The target is a YopX protein domain-containing protein from Bacillales, possibly a single domain of it.

Target sequence: MDKKIQVSRPIKFRAWDVFAKEMDYEVTIDPDGKVAAFNPLDGQYVRGFSDDEKVLMQYTGLKDRNGKEIYEGDVIQMDCGCDSEYGCSHGPWHGYVKWDPETASYELRDMDGRWSGEAFEESMTDEYLVVGNIYETPLEDTP

Starting binder sequence: MLSKEEALQLYYTLRQIAYNAYRAYIDQNPDASEAEKEYRYRLYEDSYQIMQEFKLEYIAKLQ

Co-folded model of the target and the binder:
């Protein structure tokens, strides 16, 4: 058998750098399970960062309606589903992507706290729009 | 005027300086004098401020 088991999506990460207050997309996990981040000055990964220093977020394997890759902690905008010709009083809905260990799946958490979660689903990606993330773009401060 | 590549290199240099100062403060001997602790804290704080000011100027300059 010349065909190996296929991994169906890339496994990759980003991390919020707590010190620099920046999102870093050039990170991985070292053999000890700690975050490793690329240092452009010496061209090497610096290993051993704790979760307190670099907050790891995994790529979900799904893209939004514009093809933008969706990561844990991303803020997702969805338009209301209203097609009424009389107008719609609903604004767009916002949630963020969170891993739920009880269901072993990603979910969308309502950012105003009105519900405990909704499944984050491949079938809904045409409705998703990434508008920020919980570290860089607080929803209330967005004009 | 700095090129985009020069600005990025300088930013990462400033970031490394600030991070090293931060680690020196965090990892210092807990029995260090208050003057030594204050000095290390000030080095961290000043280097962080310089890093942040350059970052804001770099972003605005590239937009």
């Amino acid at each position: 058998m010349d065909k190996k088991i296929q991994v169906s999506r890339p496994i990759k990460f980003r991390a919020w750098d707590v010190f620099a207050k920046e999102m870093d997309y050039e990170v991985t996990i070292d053999p000890d399970g700690k975050v490793a981040a690329f240092n452009p000055l010496d061209g090497q990964y610096v290993r051993g960062f704790s979760d307190d220093e670099k907050v790891l977020m995994q790529y979900t394997g799904l893209k939004d309606r514009n093809g933008k890759e969706i990561y844990e902690g991303d803020v997702i905008q969805m338009d209301c589903g209203c097609d009424s010709e009389y107008g719609c009083s609903h604004g767009p809905w916002h949630g963020y992507v969170k891993w739920d260990p009880e269901t072993a799946s990603y979910e969308l958490r309502d950012m105003d706290g009105r519900w405990s979660g909704e499944a984050f689903e491949e079938s809904m990606t045409d409705e998703y729009l990434v508008v920020g993330n919980i570290y860089e773009t607080p929803l209330e401060d967005t004009p | 005027m700095l090129s985009k590549e020069e600005a990025l290199q300088l930013y990462y240099t400033l970031r490394q300086i600030a991070y090293n100062a931060y680690r020196a403060y965090i990892d210092q001997n807990p029995d260090a004098s208050e003057a030594e602790k204050e000095y290390r804290y000030r080095l961290y704080e000043d280097s962080y401020q310089i890093m942040q000011e350059f970052k804001l100027e770099y972003i605005a300059k590239l937009q």

All structures and binding outcomes here are computed predictions, not measurements.

Upon the first mutation, binder Y19->R in helix 1, the complex is predicted to form less readily. The tyrosine rests against target F19 and hydrogen-bonds to target E53. Arginine still meets F19, also reaches target F49, and forms a salt bridge with E53. These contacts don't explain the loss, though an aromatic ring may suit F19 better. The starting design remains the running best.

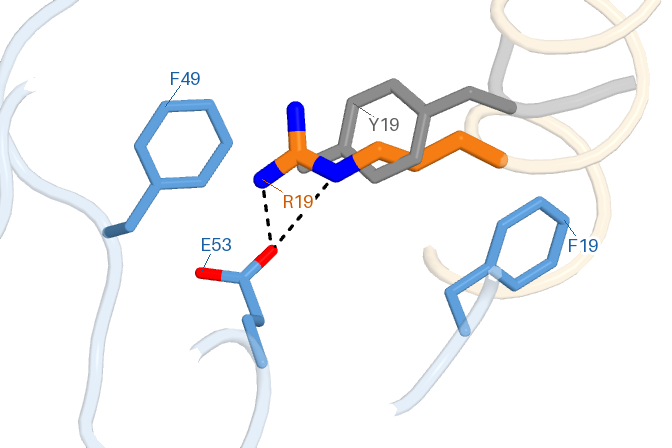
Binder Y19->R, with the old side chain in gray, the new one in orange, and target F19, F49 and E53 in blue. These views use one predicted model apiece and draw its polar contacts as dashes; the text follows the consensus of the predictions, so the two can differ.

Per the predictions, binder K55->R in helix 2 appears to compromise binding. Lysine hydrogen-bonds to the backbone of target A20 and forms a salt bridge with target E22. Arginine keeps the bridge and lies against E22, but gives up the backbone bond, which suggests that charge alone is not enough here.

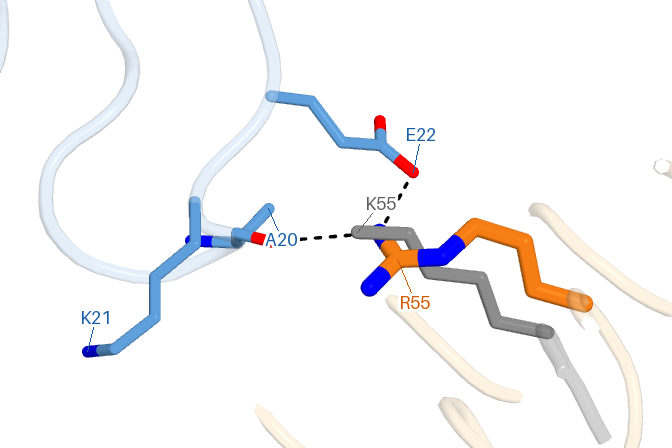
Binder K55->R beside target A20, K21 and E22.

The next step models binder L8->R in helix 1, and it appears to enhance binding. Leucine has no lasting contact with the target, whereas the long, positive arginine reaches target E26 to form a salt bridge. Neighboring binder Q9 also gains a hydrogen bond to the backbone of target P40. Both may contribute, and this design becomes the running best.

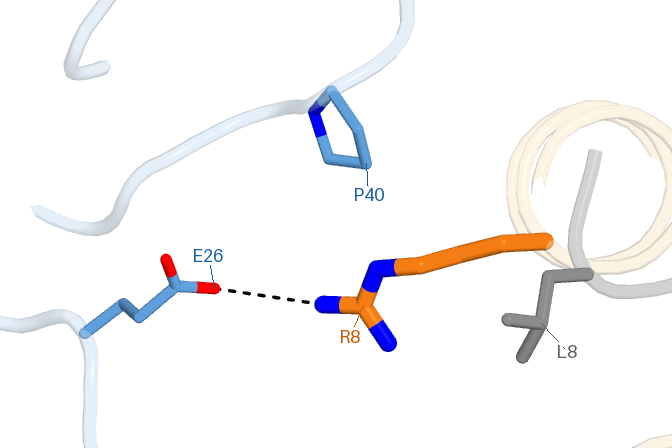
Binder L8->R with target E26 and P40.

I'd call binder Y19->R, now tried alongside R8, a heavy loser for predicted binding. Both side chains lie against target F19, and arginine again adds a salt bridge to target E53. A new charge pair evidently need not repay the removal of a ring.

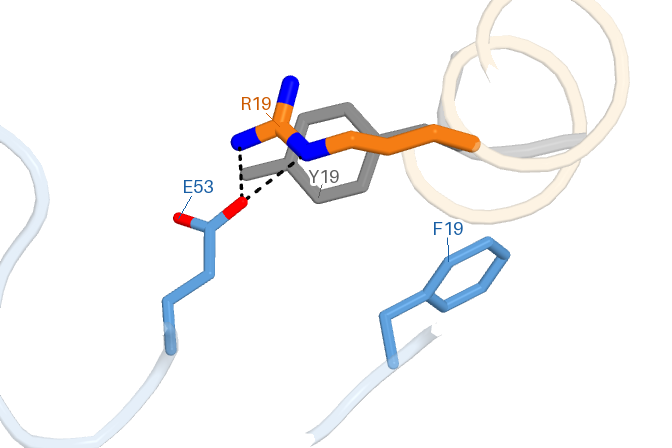
Binder Y19->R near target F19 and E53.

There is reason to expect that binder Y12->F in helix 1 makes binding weaker. Phenylalanine sits against target P40 and L41 just as tyrosine does. The only chemical difference is the hydroxyl, so that group seems to matter, although the contacts don't show why.

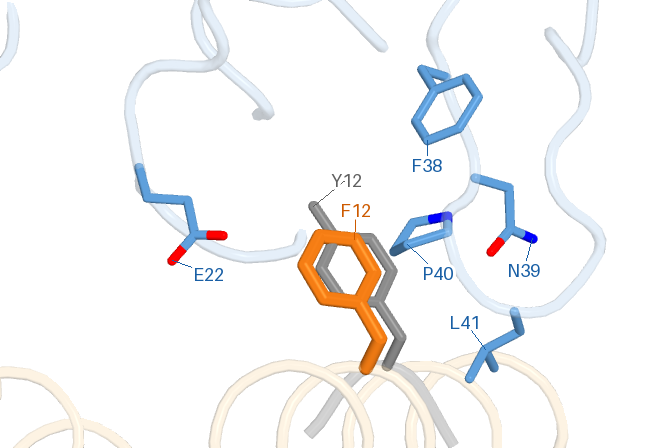
Binder Y12->F with target E22 and the stretch from F38 to L41.

Upon binder Y12->D, the complex is expected to form far less readily. The tyrosine covers target P40 and L41, but the aspartate variant cannot be placed on the target reliably. A short, charged side chain is probably a poor partner for these nonpolar loop residues.

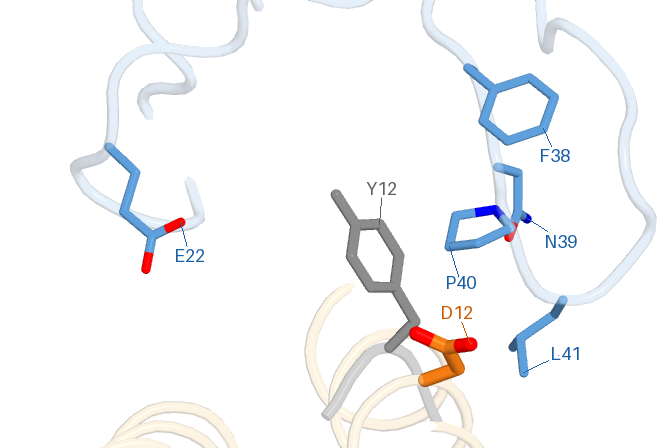
Binder Y12->D with target E22, F38, N39, P40 and L41.

In the modeling, binder K55->Y appears to compromise binding severely. No trustworthy arrangement of the complex emerges, so there are no new contacts to read. A bulky, neutral ring cannot reproduce lysine's salt bridge to target E22, and it may also fit poorly by the backbone of target A20.

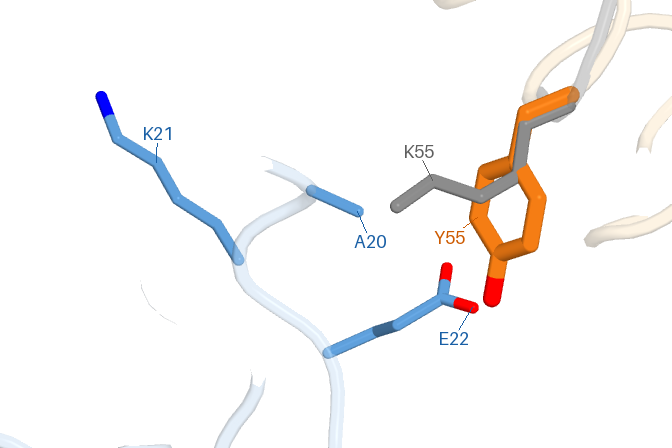
Binder K55->Y laid onto the earlier design's pose, with target A20, K21 and E22.

What is modeled next is binder R8->E, and it appears to impair binding. The salt bridge to target E26 disappears, and glutamate finds no stable partner, plausibly because E26 shares its charge. Binder Q9 also loses its bond to the target P40 backbone, while binder R15 settles against target A20. The running best keeps R8.

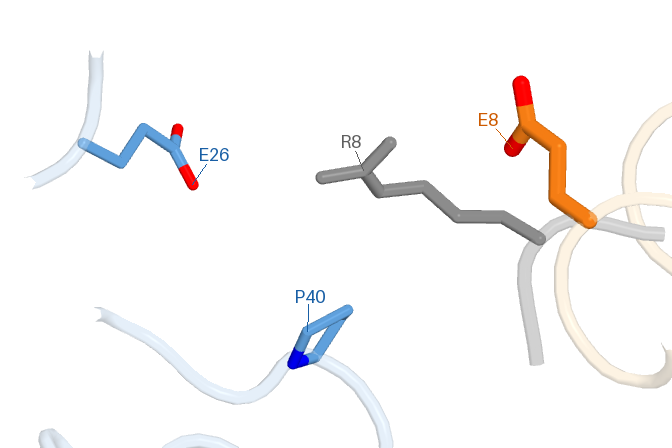
Binder R8->E beside target E26 and P40.

I'd call binder Y12->H a loser by a wide margin for computed binding. Histidine still touches target P40 and L41, but the surroundings change. Binder R8 loses its bridge to target E26, and binder Q9 its bond to the P40 backbone. Meanwhile binder R15 meets target A20, binder Q16 meets L41, and binder R23 pairs with target E53. The smaller, more polar ring may seat helix 1 less well despite these additions.

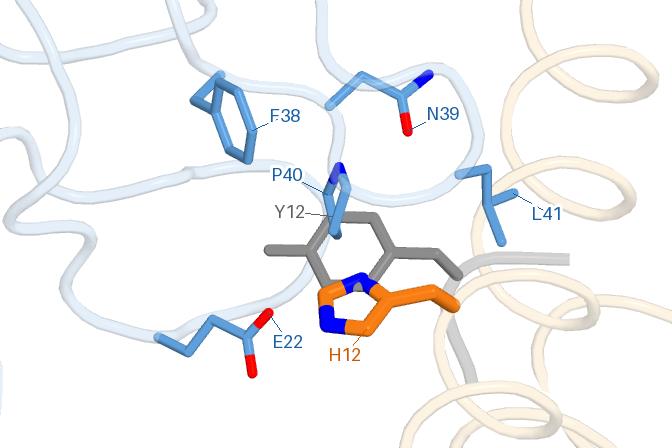
Binder Y12->H near target E22 and F38 through L41.

Binder Y48->L in helix 2 can be expected to weaken binding. Tyrosine both presses against target F19 and hydrogen-bonds to its backbone. Leucine touches target F19, A20 and K21 but cannot make that bond, and the binder shifts. Binder R15 now meets F19, binder Y44 bonds to the F19 backbone, and binder E45 pairs with K21. However, binder R8, Q9 and Y11 lose their polar links to target E26, P40 and E22, respectively, which may outweigh the gains.

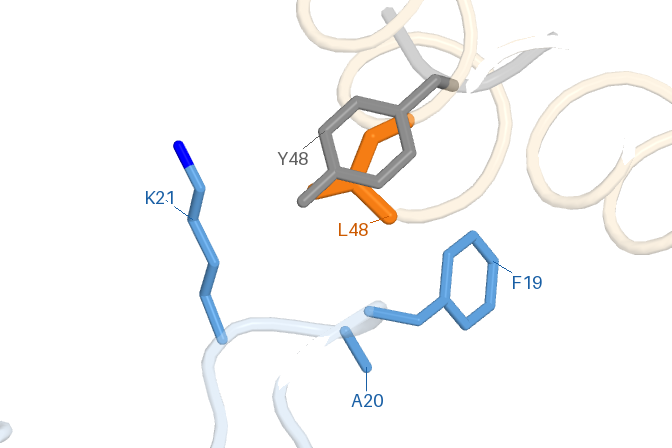
Binder Y48->L with target F19, A20 and K21.

Upon binder Y19->D, the modeled complex forms less readily. Where tyrosine leans on target F19, aspartate only grazes target R47, and the binder sits in a different orientation. Taken with the arginine steps, this suggests that the position prefers an aromatic surface to a charge of either sign.

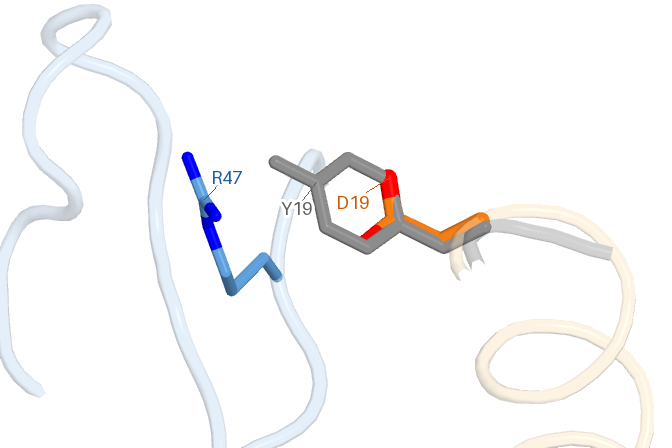
Binder Y19->D near target R47, with the old binder laid onto the new pose.

Per the computation, binder K55->R, this time with R8 present, appears to compromise binding badly. Lysine's links to the target A20 backbone and target E22 give way to a complex with no dependable placement. As before, arginine's broad, flat tip may be a poor substitute for lysine's compact amine.

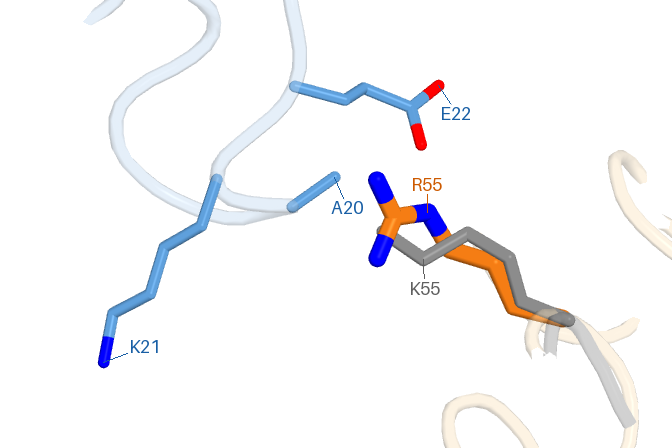
Binder K55->R laid onto the earlier design's pose, beside target A20, K21 and E22.

This step models binder R15->K in helix 1, and it appears to enhance binding. Arginine forms salt bridges with target D17 and E22, but also lies near the positive target K54. Lysine keeps only the E22 bridge and is no longer close to K54. Relief from that repulsion may be worth more than the lost bridge. K15 joins R8 in the running best.

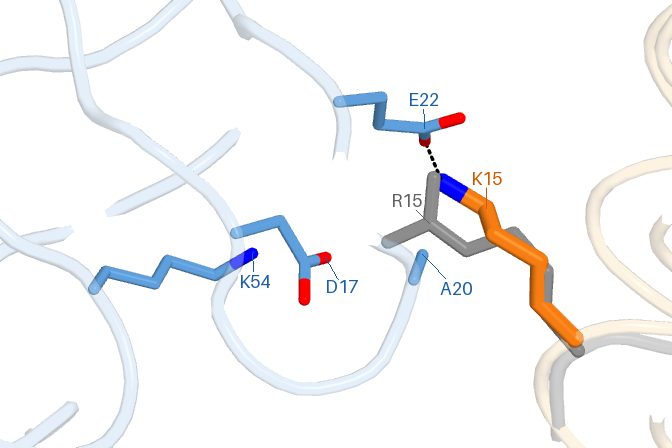
Binder R15->K among target D17, A20, E22 and K54.

I'd call binder A18->L in helix 1 a major loser for modeled binding. Alanine's methyl group sits against target F19, and with leucine the binder finds no convincing position. The likely reason is crowding: added hydrophobic bulk helps only where there is room for it.

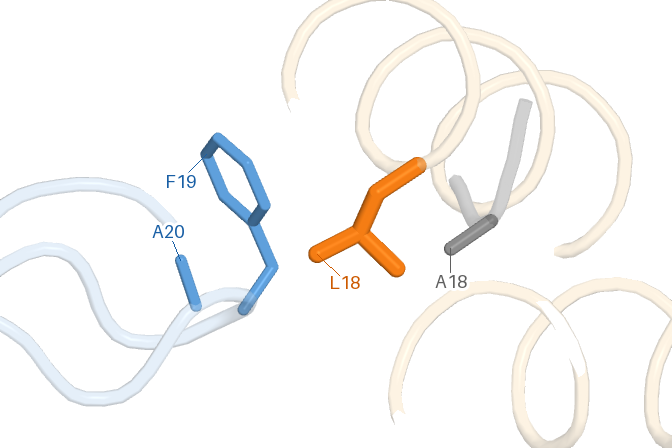
Binder A18->L next to target F19 and A20.

There is reason to expect that binder Q9->K in helix 1 leaves binding about the same. Lysine keeps the contact with target L41 but drops glutamine's hydrogen bond to the target P40 backbone, so that bond seems dispensable. With no clear gain, the running best retains Q9.

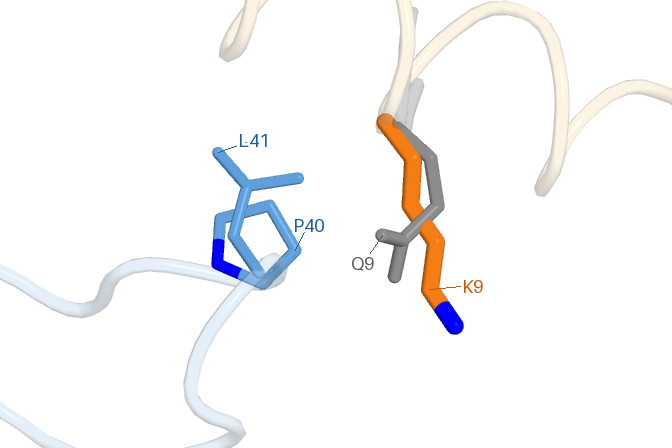
Binder Q9->K with target P40 and L41.

Upon binder Y48->L, now with K15 in place, the complex is predicted to form less readily. Leucine stays against target F19 without the backbone hydrogen bond. Binder M51 also loses touch with F19, and binder Q52 loses its bond to the target A20 backbone. Both steps with this mutation disturb other contacts, suggesting that the tyrosine helps position the binder.

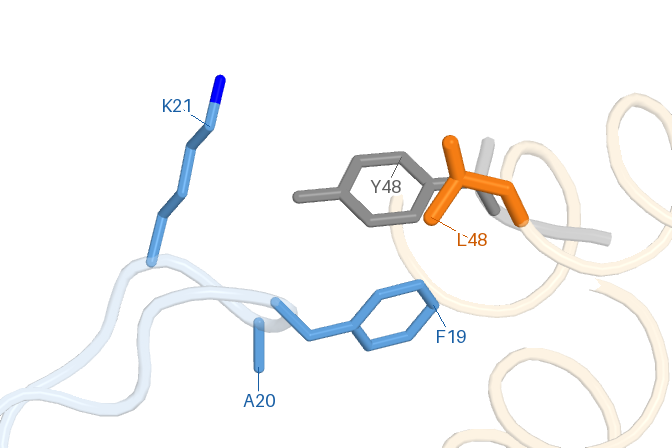
Binder Y48->L beside target F19, A20 and K21.

Per the predictions, binder K15->L appears to compromise binding greatly. Leucine trades the salt bridge with target E22 for nonpolar contact with target F19 and A20. Binder K55 gains a hydrogen bond to the target K21 backbone, while binder M51 parts from F19. Position 15 probably needs a positive charge to face this acidic patch, and lysine stays.

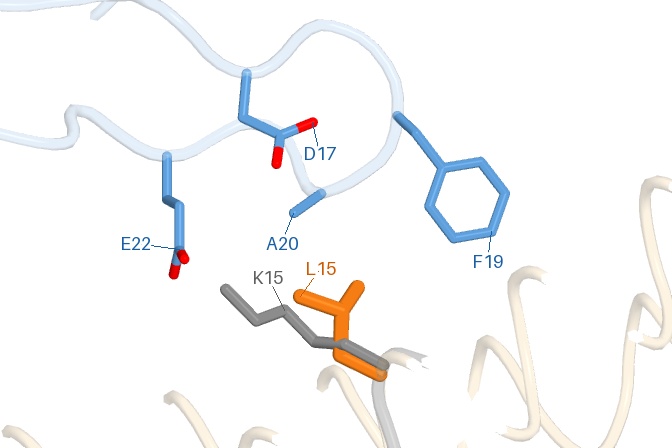
Binder K15->L among target D17, F19, A20 and E22.

The best design overall carries L8->R and R15->K. It is predicted to bind far better than the start, and its interface is modeled with confidence.

Final binder sequence: MLSKEEARQLYYTLKQIAYNAYRAYIDQNPDASEAEKEYRYRLYEDSYQIMQEFKLEYIAKLQ

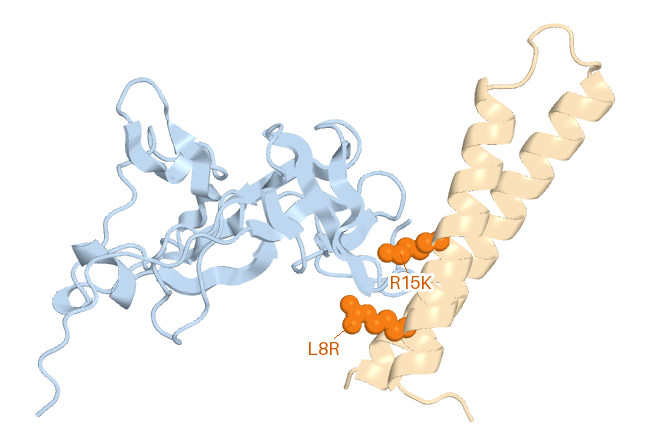
The whole final complex, with the target in pale blue, the binder in pale orange, and the side chains changed by L8->R and R15->K as orange spheres.

The predictions favor a binder that surrounds target F19 with aromatic and nonpolar side chains: binder A18, Y19 and Y22 from helix 1, and Y44, Y48 and M51 from helix 2. Of those tested, position 18 does best small, and positions 19 and 48 as tyrosine, the latter also bonding to the target backbone. Against the target loop at P40 and L41, they favor tyrosine at binder position 12, even over other rings.

They also favor specific positive side chains opposite the target's acidic residues: arginine at binder position 8 for target E26, and lysine rather than arginine at binder positions 15 and 55 for target E22, which also hydrogen-bonds to binder Y11. Binder position 9 accepts glutamine or lysine. On the binder, the predictions argue against bulk at 18, charge at 19, an acid at 8 or 12, leucine at 48, and neutral replacements for the lysines at 15 and 55.